Side-chain changes in a minibinder against an Azoarcus rhodanese domain

The starting design was a helical minibinder of 93 residues, modelled against a rhodanese domain-containing protein from Azoarcus. All structures and binding effects described here were computed, not measured, and may be mistaken.

Target sequence: MDDAIAAVLGRAQGRAREGAYGYCGSLTPAEAWAVMEARPQAKLVDIRAWQECALVGHVPGAFEIEFRRFPDWTPAPEFVAEVSARLARGDLILLLGRTTGRADEAGRVLAGEGFRQVYIVLEGFEGEADAEGRRIVNGWRQAGLPWYQT

Starting binder sequence: RKYLESKLAEDLSQKEFIKDLVYFNLDQIVKASKNKEEIAKLFEEKYEKILEVLKEVDSSAEILVELKNRIQEKKPDDPIIDLIDYIIQRLKQ

Predicted complex (target, then binder):
Amino acid sequence: MDDAIAAVLGRAQGRAREGAYGYCGSLTPAEAWAVMEARPQAKLVDIRAWQECALVGHVPGAFEIEFRRFPDWTPAPEFVAEVSARLARGDLILLLGRTTGRADEAGRVLAGEGFRQVYIVLEGFEGEADAEGRRIVNGWRQAGLPWYQT
Amino acid sequence: RKYLESKLAEDLSQKEFIKDLVYFNLDQIVKASKNKEEIAKLFEEKYEKILEVLKEVDSSAEILVELKNRIQEKKPDDPIIDLIDYIIQRLKQ
């Protein structure tokens, strides 16, 4: 069990080294879920706008902390302060966005602020669009991982 | 690196967000419903929150016309089209 999770994190770290991310690594949704199941202290941070959580869906147990605000997608000035108020610099942090774009950006921001174990969740909540624009290709939701609507 | 940058640009598009938000919720309503009465009931439950978000973007109606036209080209009898039209009319008020 611990060896399997170490291998998952090792692959995630390898992706970050190859891509020069500036934070620890990237995990597929299935890998992120496996880490969360094996490490109860892992913290999933959903960095999407509140409109996305409210109208598209929530992940149970996630910390919902906006990185950029709809509609203009300007950076939320309180992002680092809110993460710092709720999480420790040494915590294992998994960042979940809509896709990977905001998560990658937020990961670099948190690493620059001294957060030592930051990973992003590849694909995000909604994943990629197909040729018809439908969000049914990949992502947390399409992977069948836990999510809910209110 | 270029992949991640392209995903950020897509992530930050008001147009893509609105299209995805509206299509997902309306498609969900239609697929969960047995008939037009259930569609209307479920639509009423979600309608105000959807409209509230759309009103934050001045071009929402134009964006929804684009979405509607795309759907009409592929499936002109799709029940989603009538729901989109209803939202467009309310945005113009």

The binder's first helix lay along target residues T99 to D104 and reached W73. Its second helix placed F17 against target E52, F70 and W73, D20 against target R98 and R135, and F24 against target V56, R141 and W147. The third helix covered target Q51, L55 and F70, and the fourth touched target E132. Each variant was made from the best design so far, called the parent sequence, and compared with it.

The F17Y variant was predicted to bind much more loosely than the parent sequence. Tyrosine kept the phenylalanine's packing partners, reached target R98 and formed a hydrogen bond to the backbone of target E52. The extra contacts did not explain the loss, although a hydroxyl may be costly to bury or accommodate here. F17 was retained.

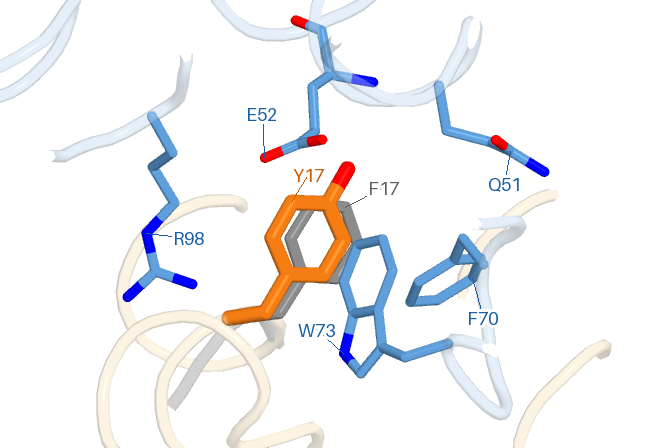
F17Y beside target Q51, E52, F70, W73 and R98, with the old side chain in gray, the new one in orange and target residues in blue. The close-ups each come from a single predicted structure, whose polar contacts are dashed; the text counts only contacts that most of the models share.

R1K matched the parent sequence in predicted binding. Arginine had formed a salt bridge with target D104 while lying near the like charge of target R108, whereas lysine made no lasting contact. The lost attraction and the relieved repulsion may have cancelled, and the change was not kept.

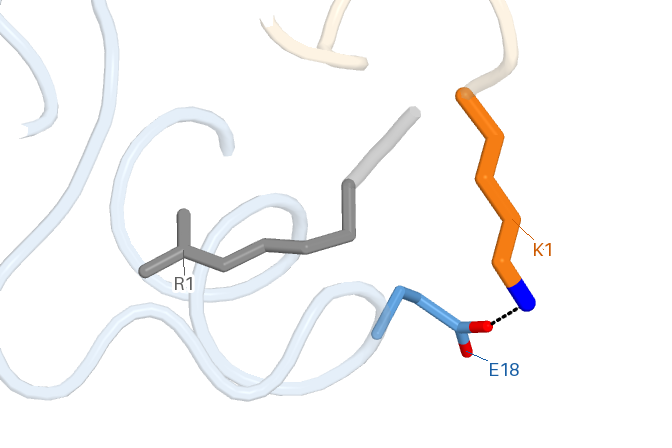
R1K with target E18, the old binder being superimposed on the new pose.

In the variant combining L12I and F24L, predicted recognition of the target was poorer. Isoleucine preserved the contacts of L12 with target R68, W73 and R102. The smaller leucine at position 24 still met target V56 and R141 but no longer reached W147. This suggested a role for the aromatic ring, though neither change was tested alone. Both were discarded.

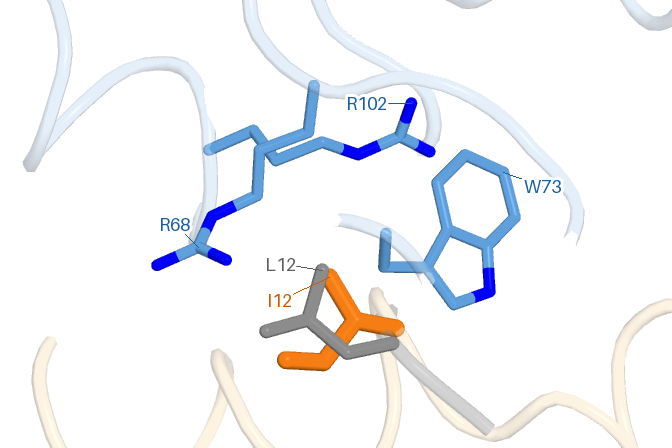
L12I among target R68, W73 and R102.

K74R gave predicted binding that was probably indistinguishable from that of the parent sequence. Lysine had packed against target E132, while arginine lay near the positive charge of target R134. Elsewhere, binder E16 gained a salt bridge with target R135, perhaps offsetting that repulsion. K74 stayed.

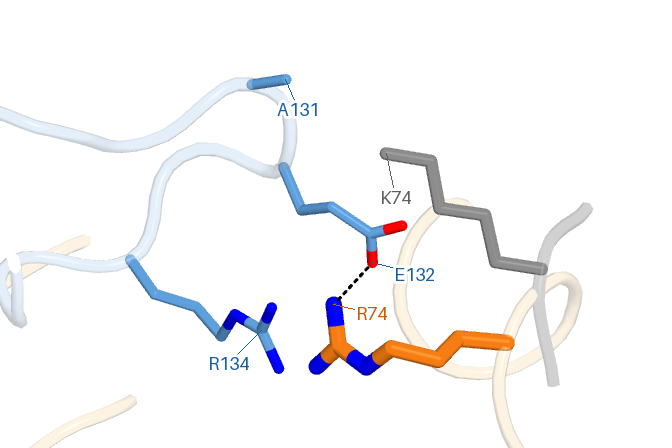
K74R near target A131, E132 and R134.

The L8I variant was also computed to perform on a par with the parent sequence. The branched isoleucine remained against target G101 and exchanged contact with target R102 for E105. Either aliphatic shape apparently served on this surface, and leucine was kept.

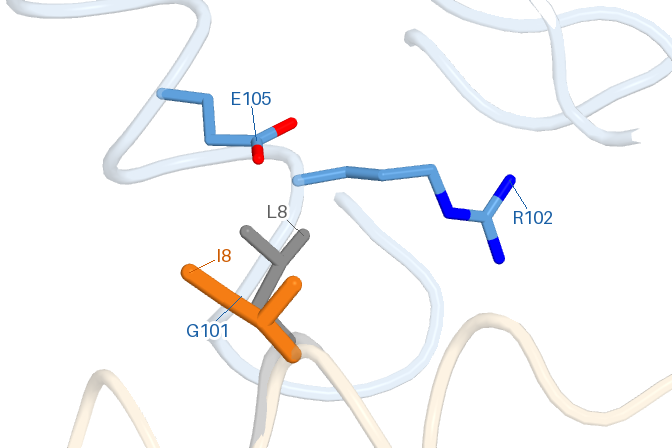
L8I beside target G101, R102 and E105.

With L4A and S13N together, predicted recognition was better. Alanine still packed against target D104, and asparagine gave up the serine's slight contact with target W73. Elsewhere, binder D11, I18 and N25 gained packing against target R98, F70 and L55, respectively, while binder L12 lost its backbone hydrogen bond to target W73. A smaller residue at position 4 may have let the helices settle differently, but neither change could be credited alone. This variant became the parent sequence.

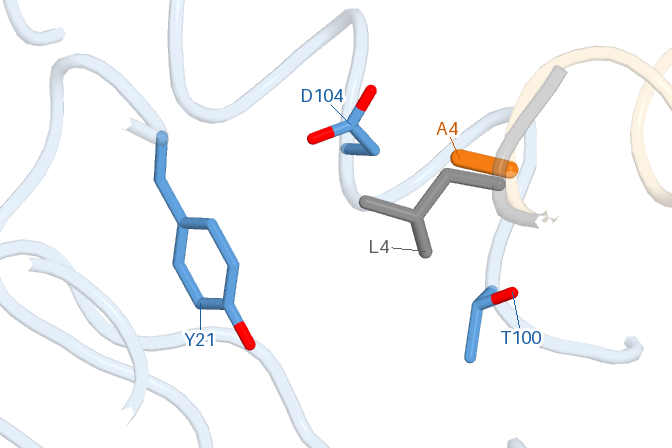
L4A near target Y21, T100 and D104.

Pairing F17Y with K46R produced a variant expected to bind far more loosely. Position 46 only grazed target Q149 with either side chain. Tyrosine again added a hydrogen bond to target E52 and packing on R98, and binder D11 lost its hydrogen bond to target T99. Since F17Y alone had caused a similarly large predicted loss, it was the likely cause. Neither change was kept.

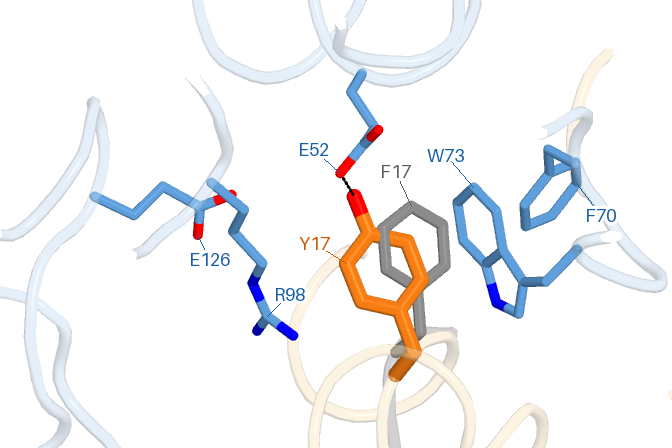
F17Y among target E52, F70, W73, R98 and E126.

The combination of I18V and D20E equalled the parent sequence in the predictions. Valine still rested on target F70, and glutamate preserved the salt bridges to target R98 and R135, though it lay near the negative charge of target E126. These arginines seemed to accept an acid of either length. The parent sequence was unchanged.

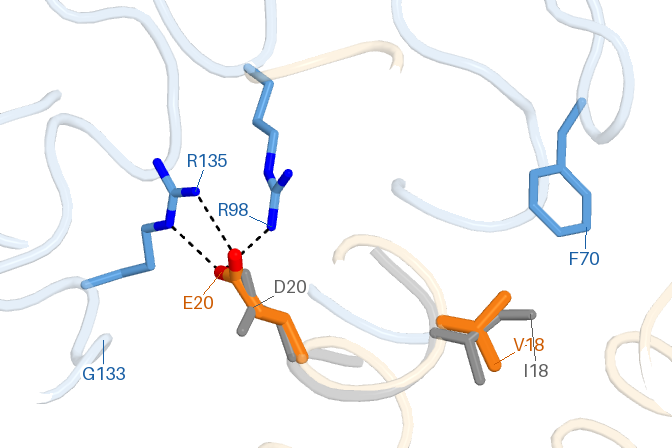
D20E and I18V with target F70, R98, G133 and R135.

In the N25P variant, predicted recognition was intact but no better. Proline could not donate the hydrogen bond that asparagine had made to the backbone of target L55, but it still packed on that residue. Binder Q28 lost its hydrogen bond to target Q149, while binder F17 and L21 gained packing on target R98 and E52, respectively. These gains may have balanced the losses, and the variant was set aside.

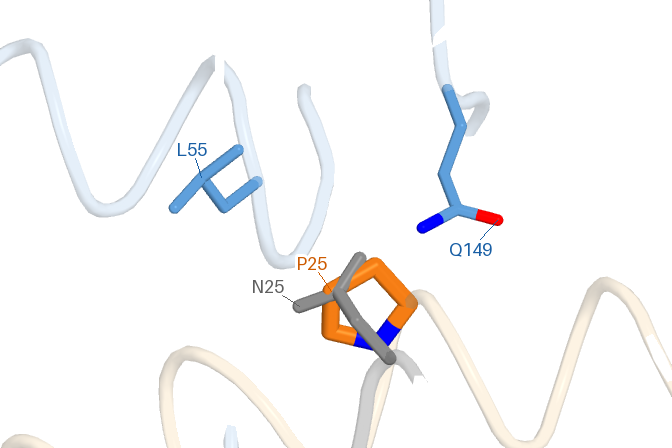
N25P beside target L55 and Q149.

R1E was predicted to bind more tightly than the parent sequence, in which R1 now lay against target R108 without its earlier salt bridge. Glutamate made no persistent contact. Removing a positive charge from beside an arginine plausibly helped, which would also fit the earlier lack of gain with lysine. R1E was carried forward.

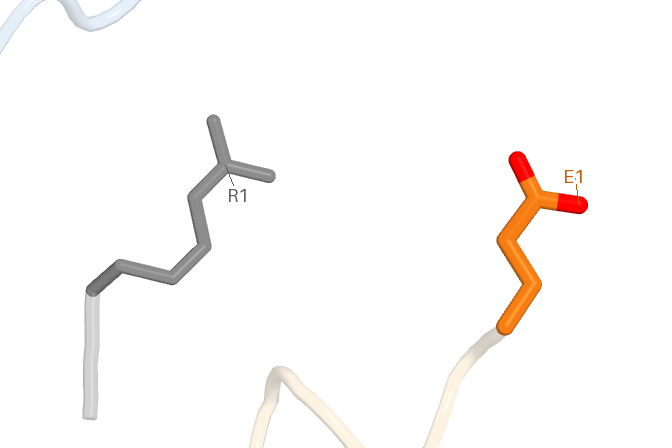
R1E with the old binder superimposed on the new pose and no target residue near enough to be drawn.

The variant carrying K7A and Q28E fell below the parent sequence in predicted binding. Position 7 had only marginal contact around target G101, before and after the change. Glutamate at position 28 lost the glutamine's hydrogen bond to target Q149 and found no stable replacement. An unpartnered charge may have been costly, but the loss of the lysine could also have mattered. Both changes were dropped.

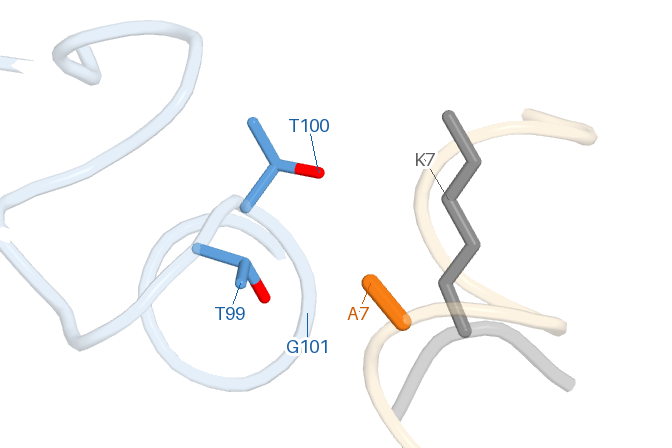
K7A near target T99, T100 and G101.

With F17K and F24Y, predicted recognition was far poorer, and the binder could not be placed with confidence. F17 had packed on target E52, F70 and W73, and F24 on target V56 and R141. Putting a charge into a largely aromatic site was a plausible cause, but the new hydroxyl at position 24 could not be excluded. Both phenylalanines were retained.

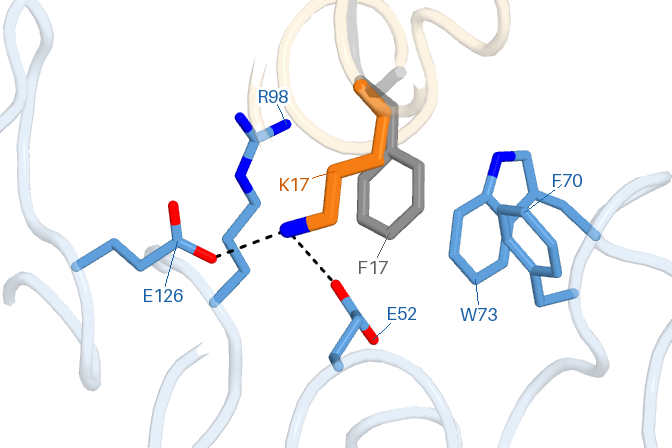
F17K with target E52, F70, W73, R98 and E126.

K2Y with D11S left predicted binding essentially unchanged. Position 2 made no regular contact with either side chain. Serine lost the aspartate's packing on target R98, hydrogen bond to T99 and salt bridge with R102. The contacts did not explain why this cost so little, and the variant was not adopted.

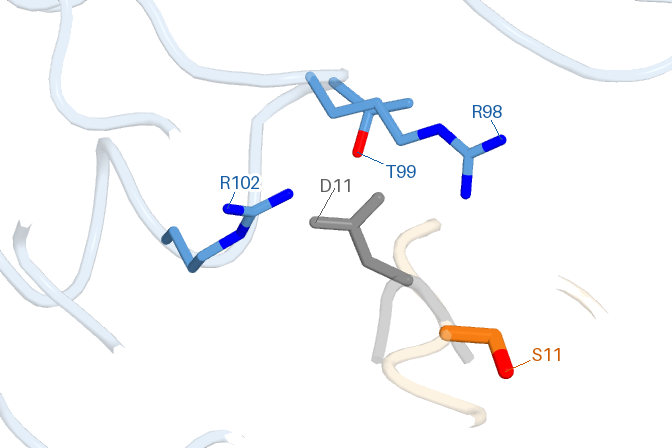
D11S near target R98, T99 and R102.

N25P combined with Q28E was computed to outperform the parent sequence. Proline again kept the packing on target L55 without the hydrogen bond. Glutamate now lay against target W147 and Q149, in place of the glutamine's hydrogen bond to Q149, and binder D11 gained hydrogen bonds to the backbone of target T99 and R102. N25P had been neutral on an earlier parent, and Q28E had been part of a poorer variant, so the two may have cooperated, with proline reshaping the helix to seat the glutamate. Both were carried forward.

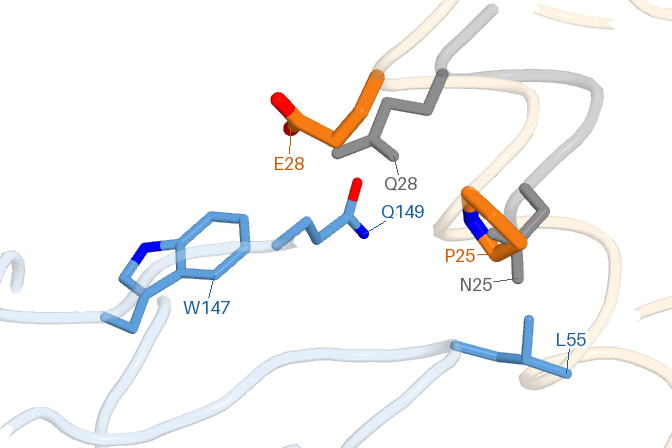
Q28E and N25P against target L55, W147 and Q149.

In the variant with D11G and E16R, predicted recognition was much poorer, and the binder shifted on the target. Glycine lost all the aspartate's contacts along target R98 to R102. Arginine lost the backbone hydrogen bond from position 16 to target R98 and only brushed target E132 and G133. Since serine had been tolerated at position 11, loss of the acid alone seemed an insufficient explanation. Glycine may have loosened the helix, or the arginine may have been repelled by this basic surface. Neither was kept.

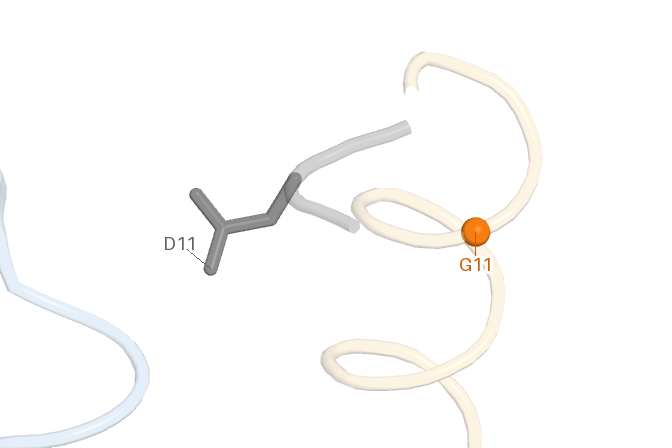
D11G with the old binder superimposed on the new pose and no target residue within drawing range.

Q14V with K49I was probably no different from the parent sequence in predicted affinity. Valine gave up the glutamine's hydrogen bonds to target W73 and the backbone of P71, while isoleucine packed on target L55 as lysine had. Binder L12 regained contact with target R68 and its backbone hydrogen bond to target W73, which may have compensated. The parent sequence was retained.

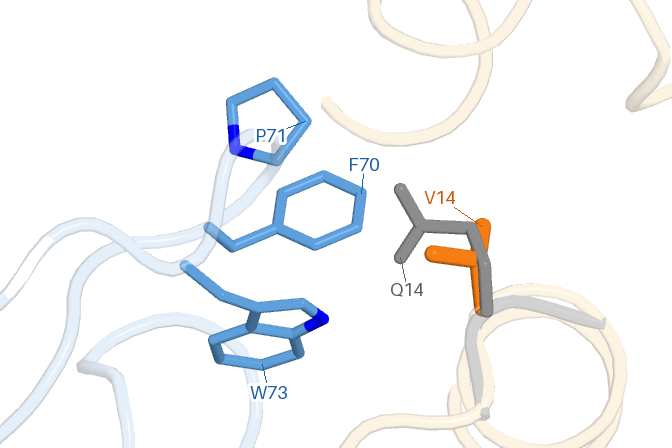
Q14V beside target F70, P71 and W73.

The best design overall therefore carried R1E, L4A, S13N, N25P and Q28E. Its interface was modelled with confidence, and it was predicted to bind far better than the starting design.

Final binder sequence: EKYAESKLAEDLNQKEFIKDLVYFPLDEIVKASKNKEEIAKLFEEKYEKILEVLKEVDSSAEILVELKNRIQEKKPDDPIIDLIDYIIQRLKQ

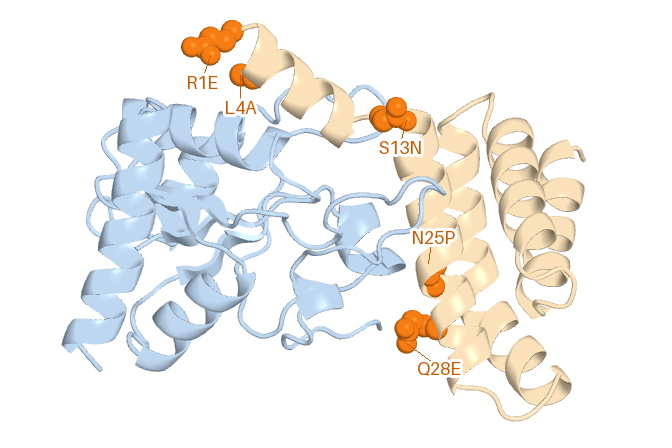
The whole final complex, with the target in pale blue, the binder in pale orange and side chains that differ from the start as orange spheres.

Taken together, the predictions favored a binder anchored through its second helix. The clearest preference was for phenylalanine at position 17, against target E52, F70, W73 and R98. Phenylalanine also appeared preferable at position 24, against target V56 and R141, although it was never changed alone. Aliphatic residues at binder positions 8, 12, 18, 21 and 53 supplied the surrounding packing, with isoleucine tolerated at 8 and valine at 18. An acid at position 20 suited target R98 and R135. D11 engaged target T99 and R102, though serine was tolerated in a paired change.

At the margins, the predictions favored glutamate over a basic residue at position 1, alanine at 4 together with asparagine at 13, and proline at 25 together with glutamate at 28. They argued against tyrosine at 17 and against the pairs L12I with F24L, F17K with F24Y, K7A with Q28E, and D11G with E16R. An added hydrogen bond did not guarantee better predicted binding, and the favored designs kept the aromatic core intact while adjusting charge and shape around it.